Engineer: How does a small helical binder hold a surface where acidic side chains surround a few nonpolar ones? The target is a CRM domain-containing protein from Bacillota.

Its sequence is: MLNSKQRTILKAKASVLDPVFQIGKNGITDTVLEEIDNALRARELIKVKVLKNCDYTARDIIGAVAEEVGAEPVQAIGNMIVLYRVSDKTGIKHVL

The starting minibinder is: PPESEPEKEARRMVRELFMLIPKIEREAGKAGEEELLRRGERLLAEIARFRREHGIPESSKLARVARELRALVEKRRAARRAQ

The predicted pose of the binder on its target:
């Protein structure tokens, strides 16, 4: 569980990130979740774009994705979601 | 061990529930609400059939979150009748 100071740090770091993936018409598939899981393991903090052709918005989606990959939902702004999960990858420089 | 096909399907249904609930809440009273409520009712029927087919208990996450959607749909249907 993130405290408010940690959330502020993560939002600031996320503001300069490019999205690593896009979620489109097919929504949240198992392939998309696997890619998000891999990205979180590699980077700990990621941004994902939700395309306009998706039936669900970023605000609709962020909770479901975070639950399924065991991540913290950091923010949903516009068509972007930001997720955080600490990684056990050897040698990683932790975001927090 | 690899996830069975019923386990994958249950997970997809839970995912849909988690997305649909906040969407119905956000769209309450707006144009398009009726379509969302029908979508919720169709999902609930699908979940009920799935639970019967695979013996999914009332204590499961699928059943628990489905009850949340059912309560929300019933609340919205009642509110619309009062309009």
């Amino acid at each position: 569980m993130l405290n408010s100071k940690q959330r502020t740090i993560l939002k600031a770091k996320a503001s300069v990130l490019d999205p690593v993936f896009q979620i489109g018409k097919n929504g949240i598939t198992d392939t998309v979740l696997e890619e998000i899981d891999n990205a979180l393991r590699a980077r700990e903090l990621i941004k994902v774009k939700v395309l306009k052709n998706c039936d669900y918005t970023a605000r609709d989606i962020i909770g479901a994705v975070a639950e399924e990959v065991g991540a913290e939902p950091v923010q949903a702004i516009g068509n972007m979601i930001v997720l955080y999960r600490v990684s056990d990858k050897t040698g990683i420089k932790h975001v927090l | 061990p690899p996830e069975s096909e019923p386990e994958k399907e249950a997970r997809r249904m839970v995912r849909e529930l988690f997305m649909l609930i906040p969407k119905i809440e956000r769209e309450a009273g707006k144009a398009g609400e009726e379509e969302l409520l029908r979508r919720g009712e169709r999902l609930l029927a699908e979940i009920a059939r799935f639970r019967r087919e695979h013996g999914i208990p009332e204590s499961s996450k699928l059943a628990r979150v489905a009850r949340e959607l059912r309560a929300l749909v019933e609340k919205r249907r009642a509110a619309r009748r009062a309009q």

Analyst: It has to cover the nonpolar groups and give the carboxylates partners. Every structure and binding outcome here comes from computation, with nothing measured.

At the start, the binder's first helix makes most of the contacts. Its Arg11 and Arg15 pair with target Asp30 and Glu68, and its Met19 rests against target Tyr56 and Ile61. Mutations are always in the binder, and each trial starts from the best design so far, the reference.

Engineer: Would Phe18 to Gln with Ile47 to Val hurt the binder's grip?

Analyst: No, the predicted grip improves, and this becomes the reference. On the first helix, Phe18 lies against target Ala64 and Glu67. Gln keeps the alanine contact and hydrogen bonds to the glutamate, which plausibly prefers an amide to a ring. Position 47, on the second helix, makes no lasting target contact, but neither mutation is tested alone.

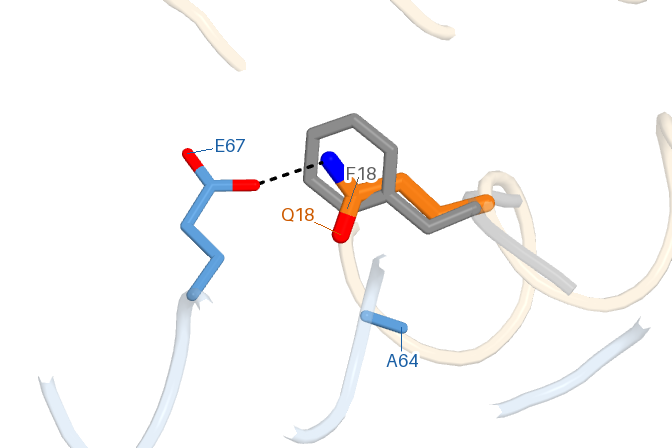
Phe18 to Gln beside target Ala64 and Glu67, with the old side chain gray, the new one orange and target residues blue. Only one of the repeated predictions is pictured each time, with dashes for its possible hydrogen bonds; the discussion ignores those that don't recur across predictions.

Engineer: Would Arg39 to Ala with Lys61 to Arg bind less well than the reference?

Analyst: Yes, less well in the prediction. Arg39, on the second helix, forms a salt bridge with target Asp55 and a hydrogen bond with target Tyr56, and Ala loses both. On the third helix, Arg61 preserves the bridge to target Glu67, so position 39 seems the likelier cause.

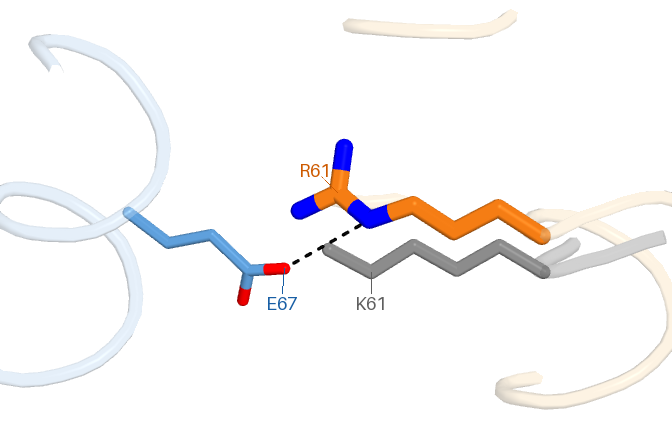
Lys61 to Arg beside target Glu67.

Engineer: Might Arg12 to Asn, Gln18 to Tyr and Arg39 to Trp together bind more poorly?

Analyst: Yes, far poorer binding is expected. In the reference, Arg12 on the first helix pairs with target Asp30, while Gln18 and Arg39 also have acidic partners. Removing two positive charges may be costly here, but the variant cannot be placed reliably, so its contacts are unknown.

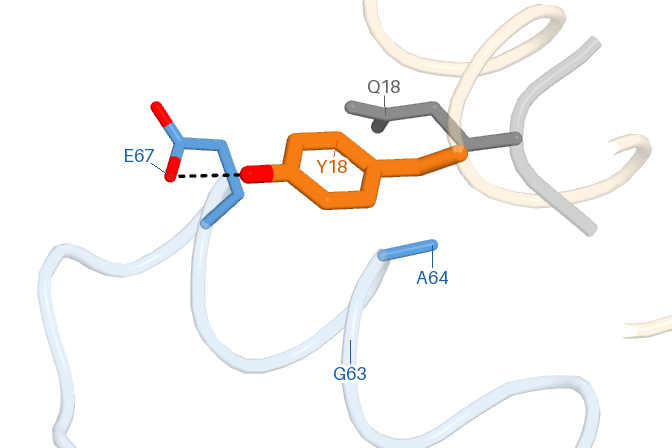
Gln18 to Tyr near target Gly63, Ala64 and Glu67.

Engineer: Does Arg26 to Leu with Arg39 to Lys sacrifice binding strength?

Analyst: Yes, a great deal of predicted strength. Arg26, on the first helix, touches target Thr57 and bridges to target Asp60. Leu cannot form that bridge, whereas Lys39 at least retains a charge. With no dependable model of the complex, the blame remains unassigned.

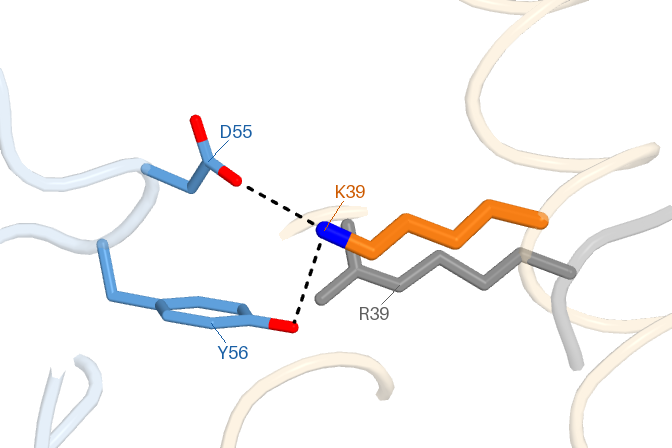
Arg39 to Lys near target Asp55 and Tyr56.

Engineer: Would Arg11 to Asn with Arg15 to Val loosen the grip?

Analyst: Yes, it should weaken binding. Both arginines pair with target Glu68, and Arg15 also reaches target Asp30 and the backbone of Ile28. The replacements still touch the glutamate, and Val15 meets the isoleucine, but those polar links disappear. Packing alone apparently does not replace them.

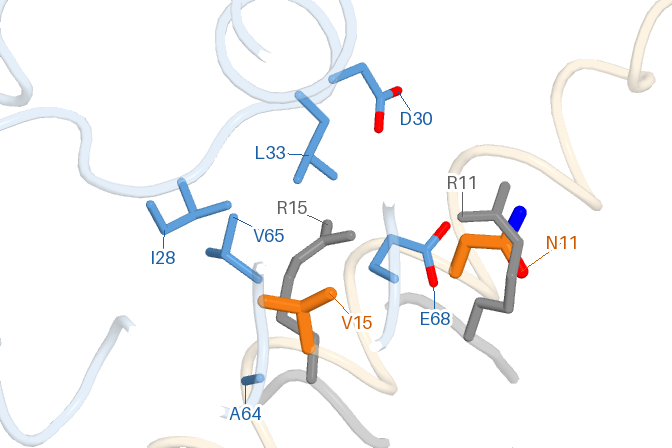
Arg15 to Val and Arg11 to Asn near target Ile28, Asp30, Leu33 and Glu68.

Engineer: Would Arg15 to Glu, Met19 to Asp and Pro22 to Asn bind less well than the reference?

Analyst: Yes, far less well by prediction, and no trustworthy arrangement emerges. In the reference, Met19 sits among target Ile28, Tyr56 and Ile61, and Pro22, a turn along, leans on target Asp60. Asp19 would bring charge to a nonpolar patch and Glu15 would face acids, both probably unfavorable.

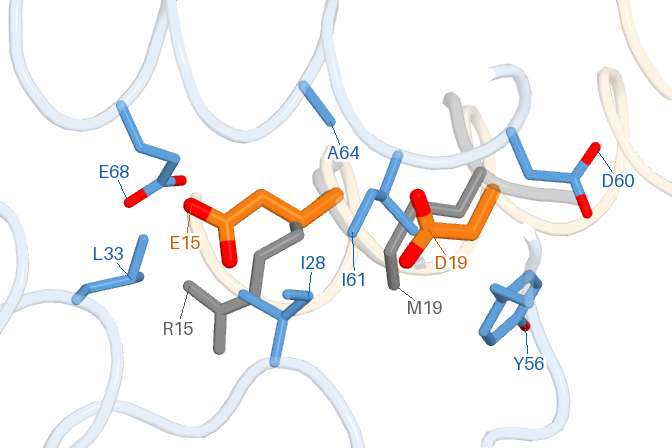
Arg15 to Glu and Met19 to Asp, laid onto the earlier design's pose, near target Ile28, Tyr56, Ile61 and Glu68.

Engineer: Might a variant with Arg15 to Phe, Pro22 to Val and Arg39 to Lys bind more poorly?

Analyst: Yes, much poorer binding is expected. A ring might imitate the packing of Arg15 against target Ile28 and Leu33, but cannot supply its salt bridges. That is only a chemical argument, since three residues change and the binder's placement is uncertain.

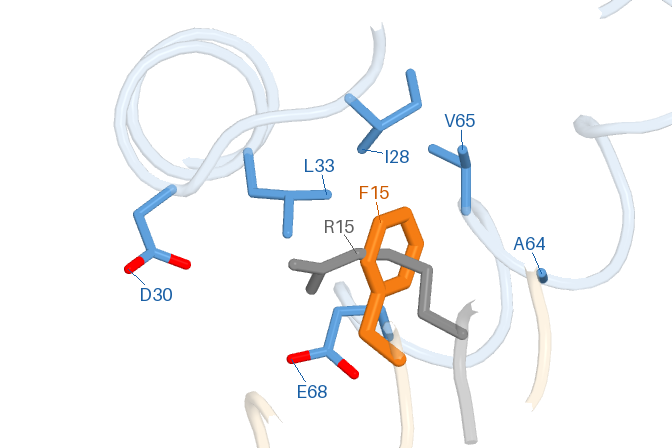
Arg15 to Phe near target Ile28, Asp30, Leu33 and Glu68.

Engineer: Does Arg26 to Lys with Val73 to Ile sacrifice strength?

Analyst: Yes, computed strength drops sharply. Lys26 keeps the charge yet holds neither target Thr57 nor Asp60, although binder Lys23 picks up a bridge to that aspartate. Arginine's reach and broad guanidinium group may matter. Position 73, on the third helix, stays off the target, but could affect the binder's own packing.

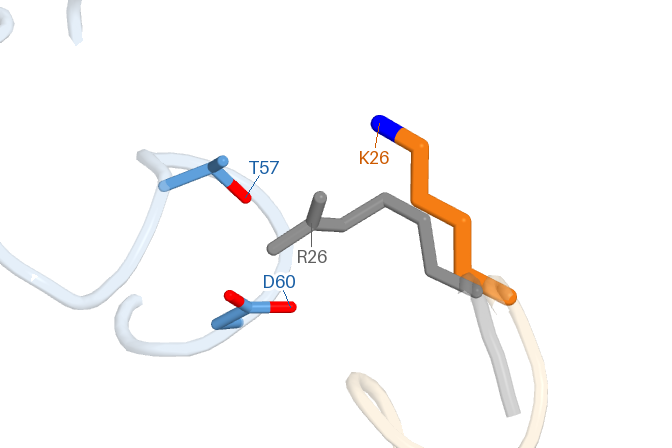
Arg26 to Lys beside target Thr57 and Asp60.

Engineer: Would Glu16 to Tyr with Met19 to Ile hurt the grip?

Analyst: Yes, the modelled grip is far weaker. On the first helix, Glu16 only grazes target Tyr56, while Tyr16 packs against it and hydrogen bonds to the backbone of target Ile28. Position 19, however, trades target Ile28 and Ile61 for Asp60 and Ala64. A branched side chain may fit this patch less well than flexible methionine.

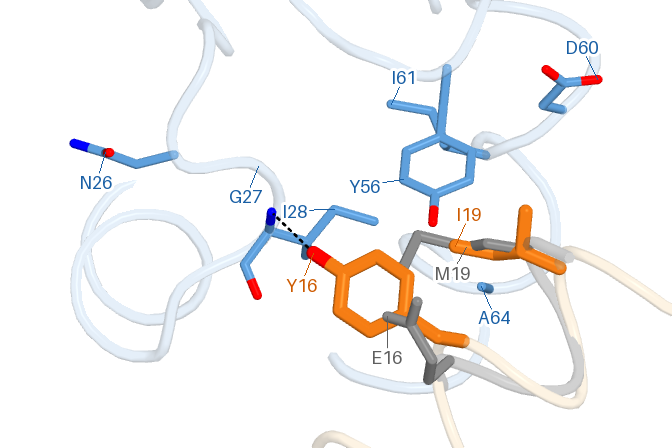
Met19 to Ile and Glu16 to Tyr near target Ile28, Tyr56, Asp60, Ile61 and Ala64.

Engineer: Would Pro6 to Val, Met19 to Ile and Leu43 to Phe bind less well than the reference?

Analyst: Yes, predicted binding is much worse. Positions 6 and 43, on the first and second helices, have no stable target partner. Ile19 keeps target Tyr56 and Ile61 this time, but again exchanges Ile28 for Asp60 and Ala64. In both Ile19 variants, binder Gln18 and Pro22 lose packing, suggesting that the helix seats differently.

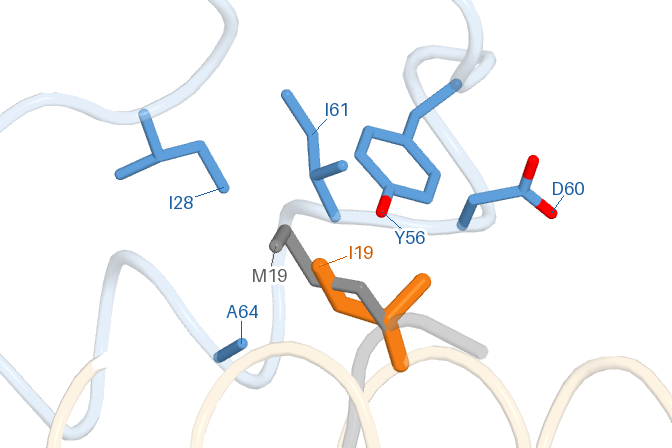
Met19 to Ile among target Ile28, Tyr56, Asp60, Ile61 and Ala64.

Engineer: Might Pro6 to Thr, Lys23 to Ala and Arg39 to Lys together bind more poorly?

Analyst: No, they should bind far better, and all three enter the reference. On the first helix, Lys23 lies against target Tyr56 and Asp60 and hydrogen bonds to the backbone of target Asp55. Ala23 keeps the tyrosine contact, and its own backbone bonds to Asp60. Lys39 retains the hydrogen bond to the tyrosine without the Asp55 bridge, and binder Glu16 now rests on that ring. Thr6 stays clear. A small residue at 23 may let the helix settle closer, though the credit belongs to the set.

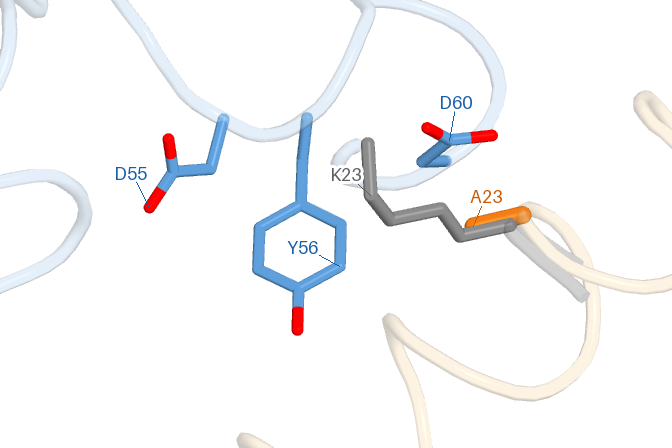
Lys23 to Ala near target Asp55, Tyr56 and Asp60.

Engineer: Does combining Gln18 to Phe, Lys39 to Ala and Lys61 to Glu sacrifice strength?

Analyst: Yes, the predicted loss is large, with no reliable docked structure. The mutations remove the groups that hydrogen bond to target Glu67 and Tyr56, and replace the lysine paired with that glutamate by another acid. Repulsion plausibly adds to the loss.

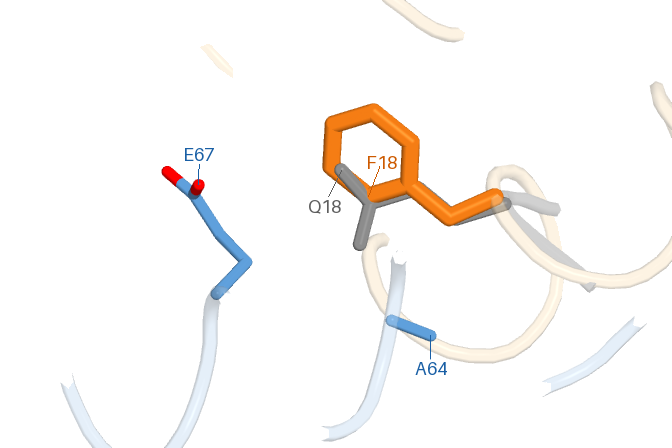
Gln18 to Phe beside target Ala64 and Glu67.

Engineer: Would Pro22 to His with Arg26 to Asn hurt the grip?

Analyst: Yes, it is predicted to weaken binding greatly. His22 touches target Asp60 as proline does. Asn26 hydrogen bonds to target Arg59 and Asp60, but gives up the salt bridge and the contact with target Thr57. Neutral hydrogen bonds may be a poor substitute, though histidine's bulk could also contribute.

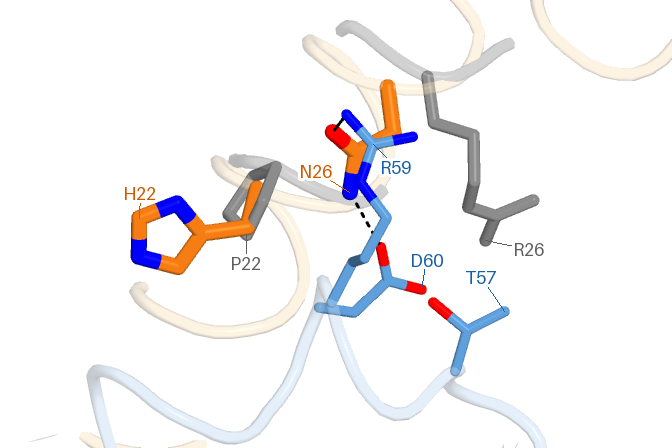
Arg26 to Asn and Pro22 to His near target Thr57, Arg59 and Asp60.

Engineer: Would Gln18 to Met, Met19 to Phe and Pro22 to Gly bind less well than the reference?

Analyst: Yes, far less well in the prediction. Met18 lacks the amide that bonds to target Glu67, Phe19 may crowd target Tyr56 and Ile61, and Gly22 has no side chain to offer target Asp60. These remain guesses, because the modelled placement is too uncertain to read.

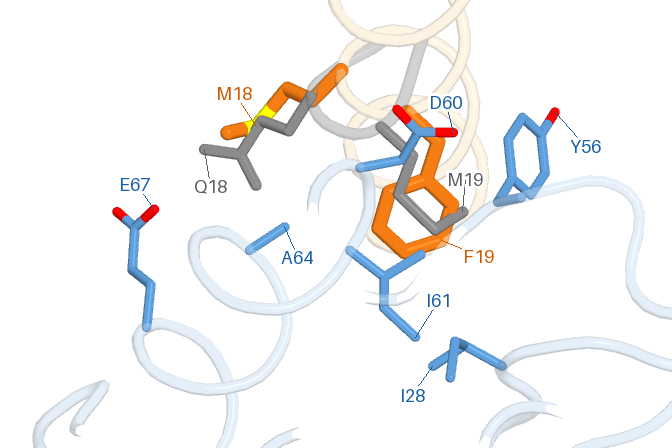
Met19 to Phe and Gln18 to Met near target Tyr56, Ile61, Ala64 and Glu67.

Engineer: Might Val14 to Ala with Gln18 to Lys be expected to bind more poorly?

Analyst: No, binding should be similar, and the reference stays. Position 14, on the first helix, has no lasting target contact either way. Lys18 still meets target Ala64 and replaces the hydrogen bond to target Glu67 with a salt bridge, suggesting that either polar partner serves.

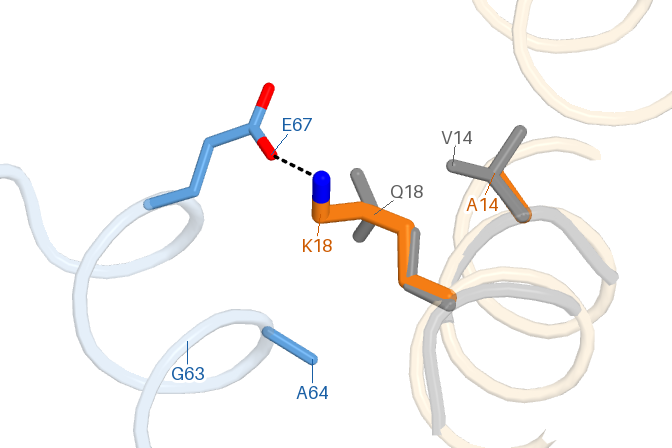
Gln18 to Lys and Val14 to Ala with target Gly63, Ala64 and Glu67.

Engineer: Does Arg11 to Asn with Arg12 to Asn sacrifice strength?

Analyst: Yes, computed strength falls steeply. Arg11 bridges to target Asp30 and Glu68, and Arg12 to the same aspartate. Asn11 loses steady contact and Asn12 merely brushes the aspartate. The amides probably lack both the length and the charge for this acidic cluster.

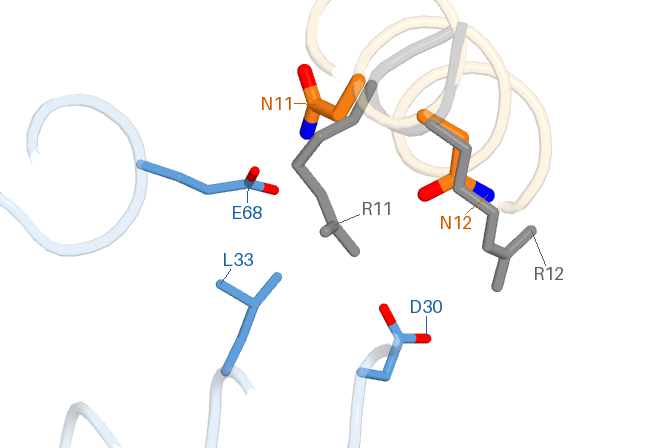
Arg11 to Asn and Arg12 to Asn near target Asp30, Leu33 and Glu68.

Engineer: Would Thr6 to Pro, Lys39 to Ala and Lys61 to Leu hurt the grip?

Analyst: Yes, severely, according to the prediction. Ala39 drops the hydrogen bond to target Tyr56, and Leu61 hardly reaches target Glu67, where lysine forms a salt bridge. Position 6 remains off the interface. The polar support from the other two helices appears to matter, though the individual costs are unresolved.

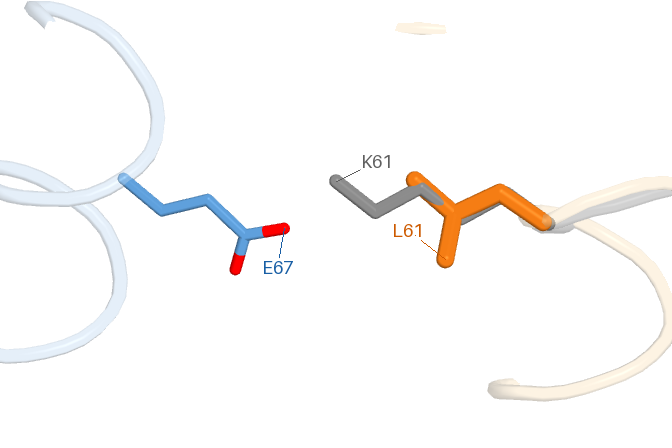
Lys61 to Leu beside target Glu67.

Engineer: Would Arg12 to Phe, Gln18 to Met and Ala23 to Ile bind less well than the reference?

Analyst: Yes, far weaker binding is predicted. Nonpolar groups replace partners of target Asp30 and Glu67, and Ile adds branching where Ala23 approaches target Tyr56 and Asp60. Any of these could hurt, and there is no credible bound structure to distinguish them.

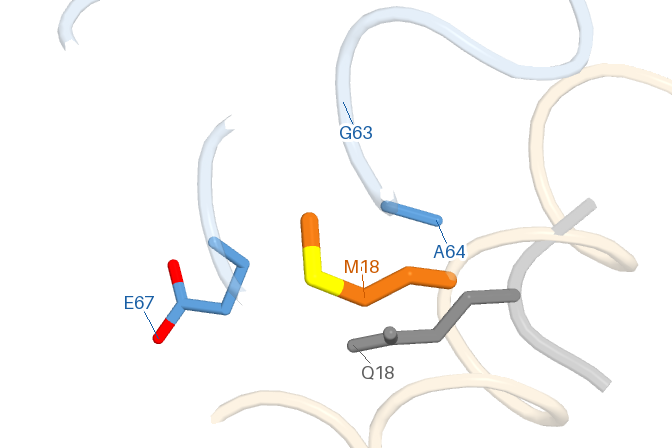
Gln18 to Met near target Gly63, Ala64 and Glu67.

Engineer: Might Arg12 to Gln with Leu20 to Phe bind more poorly?

Analyst: Yes, much poorer binding is expected. Gln12 only skims target Asp30, losing the salt bridge. On the first helix, Phe20 packs against target Tyr56, which leucine scarcely reaches, but binder Lys39 loses its hydrogen bond to that tyrosine. The added packing seems not to repay the polar losses.

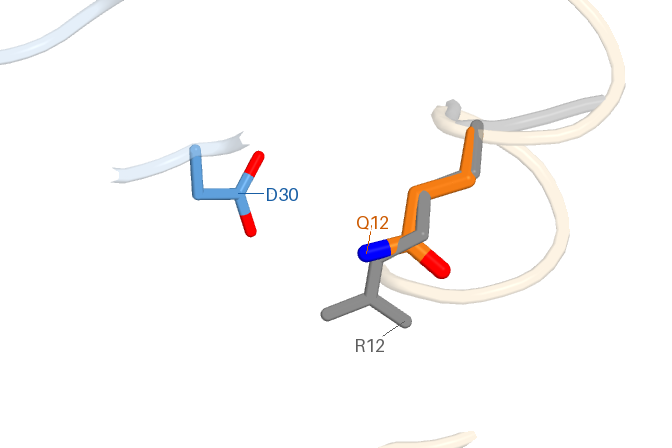
Arg12 to Gln beside target Asp30.

Engineer: Which design comes out best overall?

Analyst: The one carrying Pro6 to Thr, Phe18 to Gln, Lys23 to Ala, Arg39 to Lys and Ile47 to Val. It is predicted to bind far better than the start, with a confidently modelled interface.

Its sequence is: PPESETEKEARRMVRELQMLIPAIEREAGKAGEEELLRKGERLLAEVARFRREHGIPESSKLARVARELRALVEKRRAARRAQ

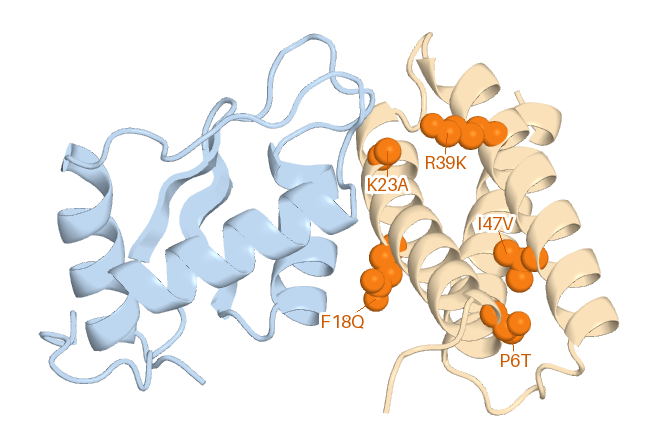
The final complex, with the target pale blue, the binder pale orange and side chains that differ from the start as orange spheres.

Engineer: What does this target want from a binder?

Analyst: The predictions favor long, positively charged side chains around a small nonpolar center, although every trial combines mutations, so individual preferences are inferred. Arginines at binder positions 11, 12 and 15 serve the cluster of target Asp30 and Glu68, and another at 26 serves target Asp60. Between them, flexible Met19 covers target Tyr56 and Ile61.

At binder position 18, the predictions favor Gln or Lys as a partner for target Glu67, supported by a positive charge at 61. They also favor compact Pro22 and Ala23 beside target Asp60, and a donor such as Lys39 for target Tyr56.

They argue against shortening or neutralizing those four arginines, putting acids opposite the target's acids, placing branched, aromatic or charged residues at 19, and giving up polar links for extra nonpolar contact.